# Antibody variants against bovine LDOC1

The target is protein LDOC1 from Bos taurus.

Target sequence: MVDELVLLLHALLMRHRALSIENSQLMEQLRLLVCERATLLRQVRPPSCPVPFPETFDGESSRLPEFIVQTASYMLVNENRFCNDAMKVAFLISLLTGEAEEWVVPYIEMDSPILGDYRAFLDKMKQCFGWDDDEEDEDEYEEDDY

Starting antibody Fv, numbered sequentially along each chain: VH: QVQLQESGPGLVKPSETLSLTCTVSGFFFSDYFNHWVRQAPGKGLEWLGVIFGDGSTNYNTPFTSRLTISVDTSKNQFSLKLSSVTAADTAVYYCARGLFYWFAHWGQGTLVTVSS VL: EIVLTQSPDFQSVTPKEKVTITCRASQSVEAQLHWYQQKPDQSPKLLIKHASALLSGIPSRFSGSGSGTDFTLTINSLEAEDAATYYCQQGFDYPLTFGQGTKLEIK

Predicted structure:
């Protein structure tokens, strides 16, 4: 009786592990197909966009929140042109002028990992151009010990 | 900084394949878009196509059956093959790179003449 | 295919005068219109991206304006080194296309 229940539980756990592995493989295949689809859609004339093309960013800190909102809105309604984070970061960099354009050069020259990570790139812009301190709250958590 | 240089034969016979390579020196930023553009003598600029960081391509409509663009990231190179060439394909060929859909960096250009 | 028509095709201009070159798209390209300078026997050089954003190292006498279908490149006080052919290029839709070019000469 107990041995039978243990064997059943083990079989269910092994099945769960096999399905989990298959799910991970299918998710990777899906990611590749989504990127291929986005690539093929770039070869087709895109529909008209209801969101205005974003304004450029010259490094003025008071303009950073609007820049982030404008670019995020544009990418959301044009998602067929932005299949991965690297393309999103390339779009942000394409809109940089003045001091912001000069600021990004070192990251491009060293092929920084943030160029492939949209969230990391935005976080770096917030740090350098003075957006609010949301990430400071995470640095100030002091619950290591009681 | 980033420099681009085209290489390949300057003379190609009609009906044969034009083959060019662009070598990128400096950093190879995988998210840059790699383009080929040509300019017939005394004429304007004509975009031929692009290869993206993931190896996918987009070709200008007249060239979809004749053009192949490829990339070799281990050599920092991307290449152009244009089959079944005619005298109309005589031009200066430029490789160009940029973010999104403009061309920030250009090679010096190489003249390819199609002649028997 | 989006056709870009530049005007004029050719212009002979006195130094220190203001020069205006126009580019008209056959349909809206939003702000994805870029300007290049090409001197004889040289590669094109990007001057302006997204209609009005001047690249680093480009003299401030160059400026761009417009959106949708009508765009303008302006050189406020022409210098001898500005003698070149100027191209507009749209990045909105495939195939990417250039205007036919505007050749500027001095005098």
């Amino acid at each position: 009786m107990v041995d039978e229940l243990v064997l059943l539980l083990h079989a269910l756990l092994m099945r769960h592990r096999a399905l989990s592995i298959e799910n991970s493989q299918l998710m990777e295949q899906l990611r590749l197909l989504v990127c291929e689809r986005a690539t093929l859609l770039r070869q087709v004339r895109p529909p008209s966009c209801p969101v205005p093309f974003p304004e450029t960013f010259d490094g003025e800190s008071s303009r950073l929140p609007e820049f982030i909102v404008q670019t995020a809105s544009y990418m959301l309604v044009n998602e067929n042109r932005f299949c991965n984070d690297a393309m999103k970061v390339a779009f942000l960099i394409s809109l940089l002028t003045g001091e912001a354009e000069e600021w990004v050069v070192p990251y491009i020259e060293m092929d920084s990992p943030i160029l492939g990570d949209y969230r990391a790139f935005l976080d770096k812009m917030k740090q350098c151009f003075g957006w609010d301190d949301d990430e400071e709250d995470e640095d100030e958590y002091e619950e290591d010990d009681y | 900084q980033v420099q681009l240089q085209e290489s390949g034969p300057g003379l190609v016979k009609p009906s044969e394949t034009l083959s060019l390579t662009c070598t990128v020196s400096g950093f190879f930023f995988s998210d840059y878009f790699n383009h080929w553009v040509r300019q017939a003598p005394g004429k304007g600029l004509e975009w031929l196509g692009v290869i993206f960081g993931d190896g996918s391509t987009n070709y200008n409509t007249p060239f979809t059956s004749r053009l192949t663009i490829s990339v070799d990231t281990s050599k920092n190179q991307f290449s152009l093959k244009l089959s079944s060439v005619t005298a109309a394909d005589t031009a200066v060929y430029y490789c160009a790179r940029g973010l999104f859909y403009w061309f920030a960096h250009w090679g010096q250009g190489t003249l390819v003449t199609v002649s028997s | 295919e989006i056709v870009l028509t530049q005007s004029p095709d050719f212009q002979s201009v006195t130094p220190k005068e203001k020069v205006t070159i126009t580019c008209r798209a056959s349909q809206s390209v939003e702000a994805q219109l870029h300007w290049y300078q090409q001197k004889p026997d040289q590669s094109p050089k990007l001057l302006i991206k997204h209609a009005s954003a001047l690249l680093s190292g480009i003299p401030s006498r160059f400026s761009g304006s417009g959106s949708g279908t009508d765009f303008t490149l302006t050189i406020n006080s022409l210098e001898a080194e500005d003698a070149a052919t100027y191209y507009c290029q749209q990045g909105f839709d495939y195939p990417l296309t250039f205007g036919q070019g505007t050749k500027l000469e001095i005098k």

All structures and binding effects here are model predictions, so experiments might show something different.

## Step 1: heavy Y101F

Here heavy Y101F is examined, and predicted binding is diminished by it. The substitution removes a hydroxyl from CDR-H3 while keeping the aromatic ring. Neither the start nor the variant can be placed reliably on the target, so contacts cannot explain the loss. The start remains the working design.

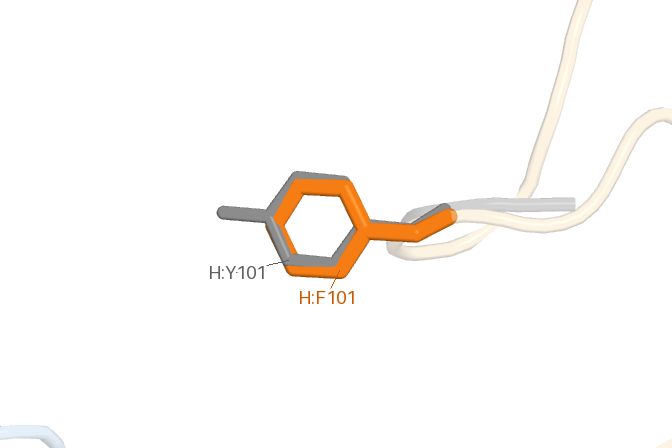
Heavy Y101F, with the old binder laid onto the new pose, the old side chain gray and the new one orange; target residues, otherwise blue, are too distant to be drawn. Dashes in these pictures mark polar contacts in a single prediction; a bond that most other predictions lack is treated as absent in the text.

## Step 2: heavy W102Q and light D93Y

Heavy W102Q with light D93Y likely disfavors complex formation, though the prediction is uncertain. CDR-H3 trades a large ring for an amide, and CDR-L3 trades an acid for a ring. The binding pose stays unresolved, and neither substitution is kept.

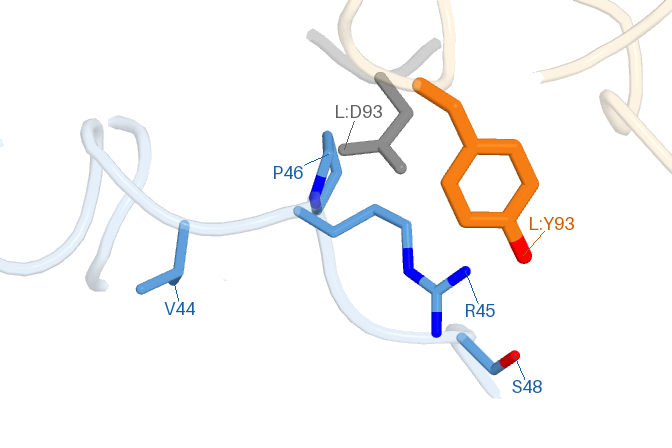
Light D93Y with target Val44, Arg45, Pro46 and Ser48.

## Step 3: light E30F and D93W

The light E30F and D93W mutant looks like a step backward in the prediction. Two acidic residues, in CDR-L1 and CDR-L3, become aromatic. The added hydrophobic surface yields no dependable pose to interpret, and the working design is unchanged.

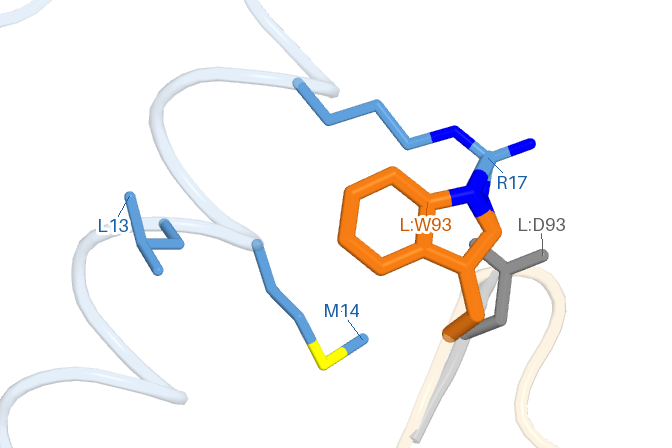
Light D93W with target Leu13, Met14 and Arg17, the old binder laid onto the new pose.

## Step 4: heavy D31I and W102H

All told, the heavy D31I and W102H variant is predicted to bind far more strongly. A well-defined pose appears where there was none. In CDR-H1, heavy Ile31 rests against target Ala86, Ile108 and Leu115, a nonpolar helical patch that plausibly suits a branched hydrocarbon better than a charged aspartate. Heavy His102 only grazes target Ser94, although removing the bulky tryptophan may also matter. The two effects cannot be separated, and both substitutions enter the working design.

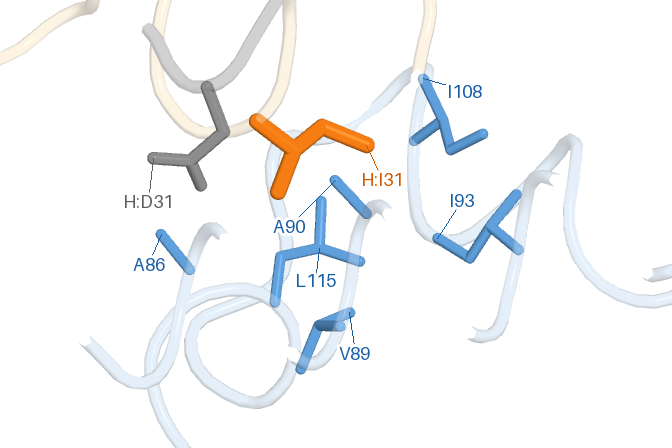
Heavy D31I with target Ala86, Val89, Ala90, Ile93, Ile108 and Leu115.

## Step 5: light E30I and K49Y

Here light E30I and K49Y are examined, and predicted binding is greatly diminished. In the working design, light Glu30 lies against target Tyr74 and hydrogen-bonds to it, while the framework residue light Lys49 bonds to the backbone of target Ser94 and Leu96. The variant has no reliable pose. Losing these polar anchors may be the cause, and the pair is dropped.

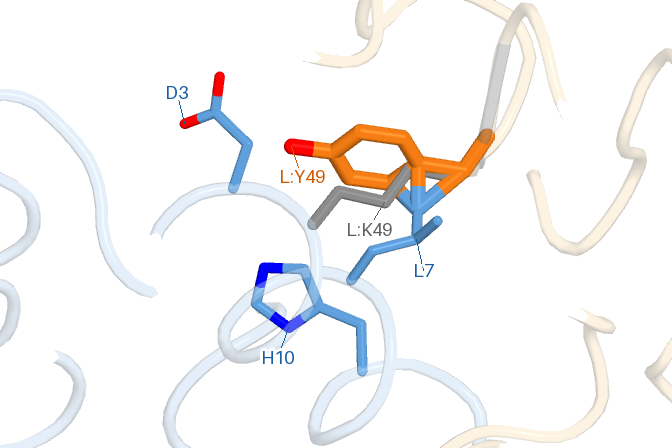
Light K49Y with target Asp3, Leu7 and His10, the old binder laid onto the new pose.

## Step 6: heavy F28S

Heavy F28S is predicted to favor complex formation slightly. In CDR-H1, heavy Phe28 makes only glancing contact with target Asp111, whereas serine sits against that loop residue and hydrogen-bonds to it. A small hydroxyl is probably a better neighbor for a carboxylate than a nonpolar ring is. The substitution is carried forward.

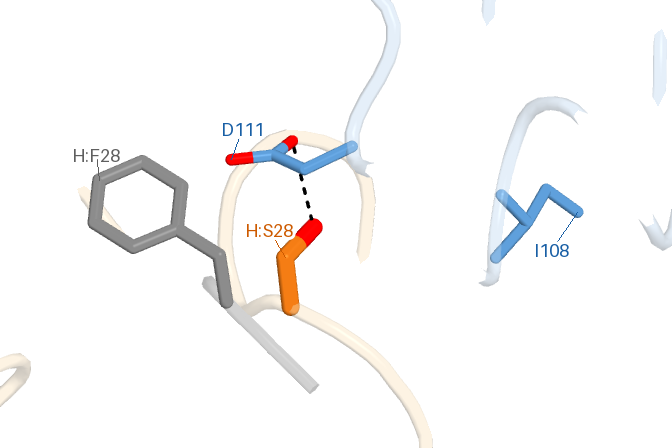
Heavy F28S with target Ile108 and Asp111.

## Step 7: heavy S30L

Honestly, the modelled heavy S30L mutant looks like a small step backward. Heavy Ser30 in CDR-H1 hydrogen-bonds to target Asp111, while leucine leans on target Ala86 and Leu115 instead. Its neighbors change too: heavy Phe27 moves from target Ile108 to Met110 and Asp111, and heavy Ser28 loses its packing against Asp111. The new hydrophobic contact apparently does not repay the disturbance, so serine stays.

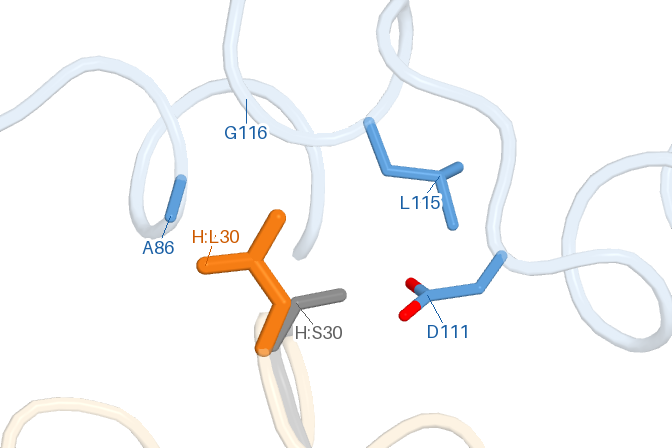
Heavy S30L with target Ala86, Asp111, Leu115 and Gly116.

## Step 8: heavy G53S and light A53S

All told, the heavy G53S and light A53S variant is expected to bind more weakly. Heavy position 53, in CDR-H2, has no lasting target contact with either residue. In CDR-L2, light Ala53 brushes target Thr56 and Thr97, and serine only Thr56. Elsewhere, heavy Ser28 gains a backbone hydrogen bond to target Ile108, but heavy Phe27, Ile31 and Phe100 lose some packing. The cost may therefore be indirect, through loop shape. Neither serine is kept.

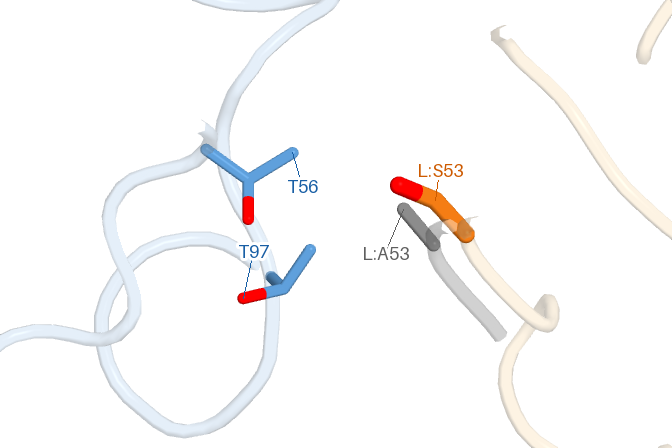
Light A53S with target Thr56 and Thr97.

## Step 9: light H50Y and F92E

Here light H50Y and F92E are examined, and predicted binding is enhanced. In CDR-L2, light Tyr50 retains histidine's packing against target Phe53, Ser94 and Leu95 and also reaches Thr56. It still hydrogen-bonds to target Ser94, though no longer to its backbone. In CDR-L3, light position 92 bonds to target Arg81 through its own backbone both before and after.

The larger ring may cover its patch better, and glutamate may complement the nearby arginine, but neither effect is isolated. Heavy Ile31 also gains contact with target Val89, while heavy Ser30 loses its bond to target Asp111. Both substitutions join the working design.

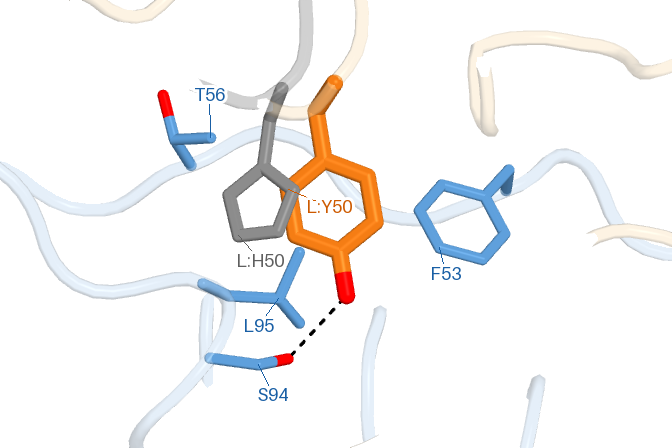
Light H50Y with target Phe53, Thr56, Ser94 and Leu95.

## Step 10: heavy H102N and light Y50H

Heavy H102N with light Y50H is predicted to disfavor complex formation. Heavy Asn102 gives up histidine's faint contact with target Ser94. Light His50 regains the bond to the Ser94 backbone but no longer lies against target Thr56 or Ser94. This fits a preference for tyrosine's broader coverage, although the heavy substitution may contribute. The working design stands.

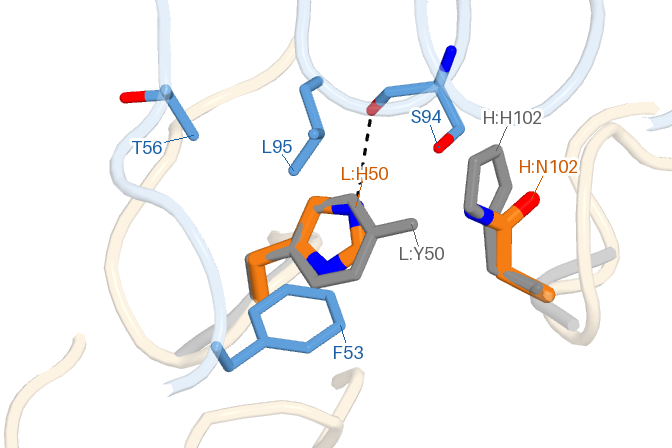
Light Y50H and heavy H102N with target Phe53, Thr56, Ser94 and Leu95.

## Step 11: heavy F100S and light E30I

The heavy F100S and light E30I mutant looks like a setback in the model. Heavy Phe100 in CDR-H3 nestles against target Phe82 and Phe91, whereas serine only skims target Ser94. Light Glu30 contacts target Phe53, while isoleucine merely brushes target Pro47 and Cys49. Breaking up the aromatic cluster is a plausible cost, as is the lost packing around Phe53. Both substitutions are set aside.

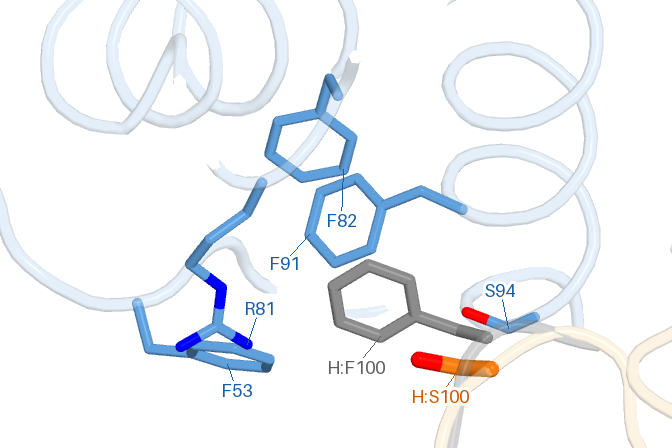
Heavy F100S with target Phe53, Arg81, Phe82, Phe91 and Ser94.

## Step 12: light K49S and G91D

All told, the light K49S and G91D variant is predicted to bind far more weakly. Light Lys49 donates hydrogen bonds to the backbone of target Ser94 and Leu96, and the much shorter serine makes no persistent contact. In CDR-L3, light Asp91 keeps glycine's backbone bond to target Arg81 but adds bulk and charge. Heavy Ile31 also loses target Ala86, Val89 and Ala90, suggesting that the disruption spreads across the interface. Neither substitution is retained.

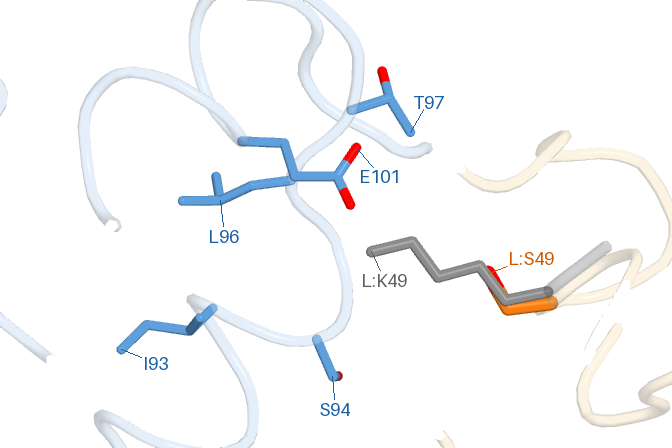
Light K49S with target Ile93, Ser94, Leu96, Thr97 and Glu101.

## Step 13: light Q32D and Y50E

Here light Q32D and Y50E are examined, and computed binding is sharply diminished. In CDR-L1, light Asp32 preserves glutamine's contact with target Phe53. Light Glu50 still meets target Phe53 and Leu95 but loses Thr56 and Ser94, including the hydrogen bond. Two carboxylates beside a largely nonpolar patch are probably costly to strip of water. The working design keeps glutamine and tyrosine.

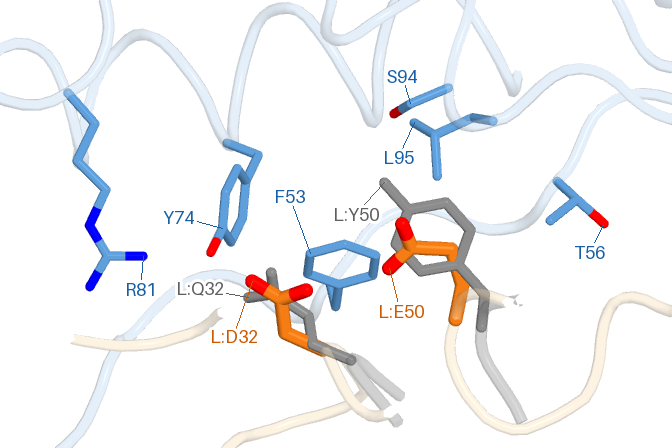
Light Y50E and Q32D with target Phe53, Thr56, Tyr74, Arg81, Ser94 and Leu95.

## Step 14: heavy S30R and light E92F

Heavy S30R with light E92F is predicted to leave complex formation essentially unaffected. Heavy Ser30 now only grazes target Ala86, Asp111 and Leu115, whereas arginine forms a salt bridge with Asp111 and lies against Leu115. Light Phe92 keeps the backbone bond to target Arg81. The salt bridge may add little, or its benefit may be offset by the loss of light Glu92 or of packing at target Met87 and Val89. The pair is not adopted.

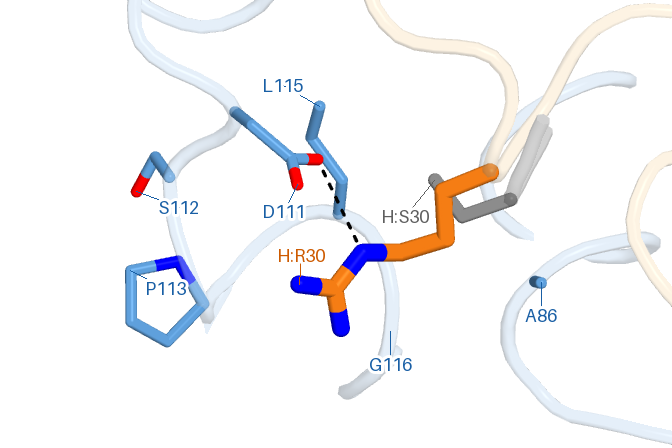
Heavy S30R with target Ala86, Asp111, Ser112, Pro113, Leu115 and Gly116.

## Step 15: heavy F100I and light A53Y

Honestly, the heavy F100I and light A53Y mutant looks like a step backward in the prediction. Heavy Ile100 holds on to target Phe91 but loses Phe82. Light Tyr53 settles against target Thr56, which alanine only brushes, while light Lys49 loses its bond to the target Leu96 backbone. Isoleucine may be too small to span both rings, or the tyrosine may disturb its neighbors. Neither is carried forward.

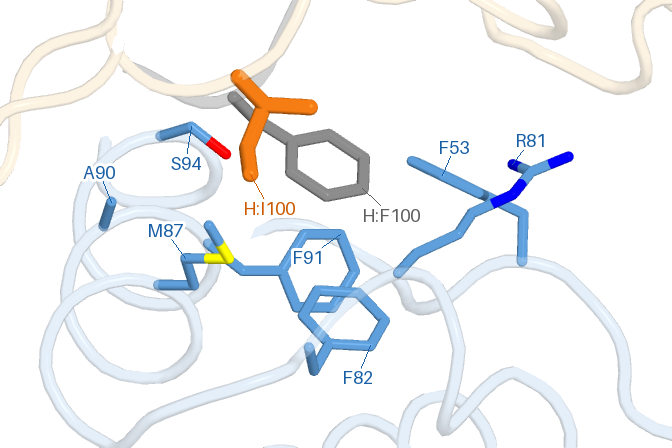
Heavy F100I with target residues including Arg81, Phe82, Met87 and Phe91.

## Step 16: light D93K

All told, the light D93K variant is expected to bind more weakly. Neither residue at this CDR-L3 position contacts the target consistently, yet heavy Ile31 loses target Ala86 and Val89, and heavy Tyr32 loses target Ile108. Local contacts do not explain the result, although placing a positive charge near target Arg45 could be unfavorable. Aspartate stays.

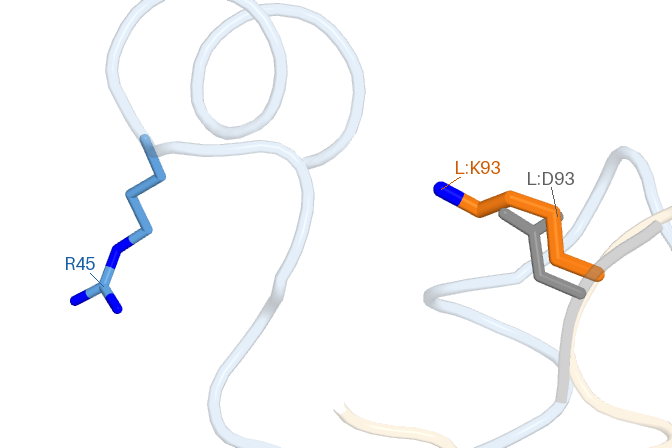
Light D93K with target Arg45.

## The design with heavy F28S, D31I and W102H and light H50Y and F92E

The working design from step 9 ranks highest in the series. It has a confidently modelled interface and is predicted to bind far better than the start.

Final sequence: VH: QVQLQESGPGLVKPSETLSLTCTVSGFSFSIYFNHWVRQAPGKGLEWLGVIFGDGSTNYNTPFTSRLTISVDTSKNQFSLKLSSVTAADTAVYYCARGLFYHFAHWGQGTLVTVSS VL: EIVLTQSPDFQSVTPKEKVTITCRASQSVEAQLHWYQQKPDQSPKLLIKYASALLSGIPSRFSGSGSGTDFTLTINSLEAEDAATYYCQQGEDYPLTFGQGTKLEIK

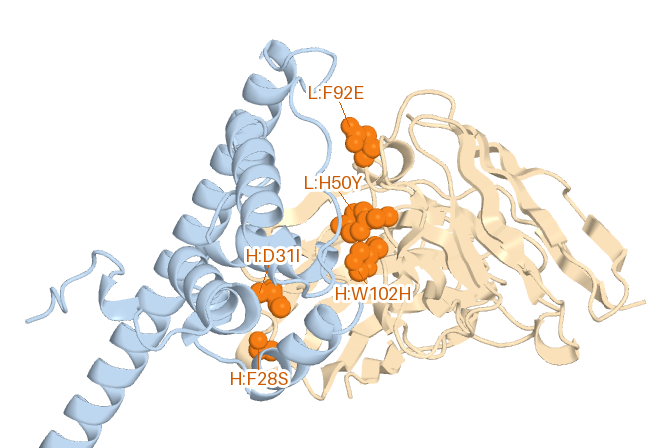
The whole final complex, with the target pale blue, the binder pale orange and the side chains that differ from the start as orange spheres.

## What LDOC1 wants from a binder

The predictions favor hydrophobic heavy-chain residues against the target's helical surface. Heavy Ile31 supplies a branched nonpolar side chain for target Ala86, Val89, Ala90, Ile108 and Leu115, and heavy Phe100 supplies a ring that spans target Phe82 and Phe91. Heavy Phe33 and Phe52 cover target Met87, while heavy Leu99 meets target Ala90, Ile93 and Ser94. Beside target Asp111, a small hydrogen-bonding residue at heavy 28 is slightly preferred to phenylalanine.

On the light chain, they favor a long hydrogen-bond donor, Lys49, for the backbone of target Ser94 and Leu96, and a polar aromatic, Tyr50, against target Phe53, Thr56, Ser94 and Leu95. Light Gly91 and Glu92 hold target Arg81 through their backbones.

The predictions argue against leucine at heavy 30, mildly, and against lysine at light 93. They also disfavor variants that shrink heavy Phe100, replace light Lys49 or Glu30, or put acids at light 32 and 50, although these lessons come from paired substitutions. A new contact, even a salt bridge, need not improve predicted binding, so it is best weighed against the packing and hydrogen bonds lost elsewhere.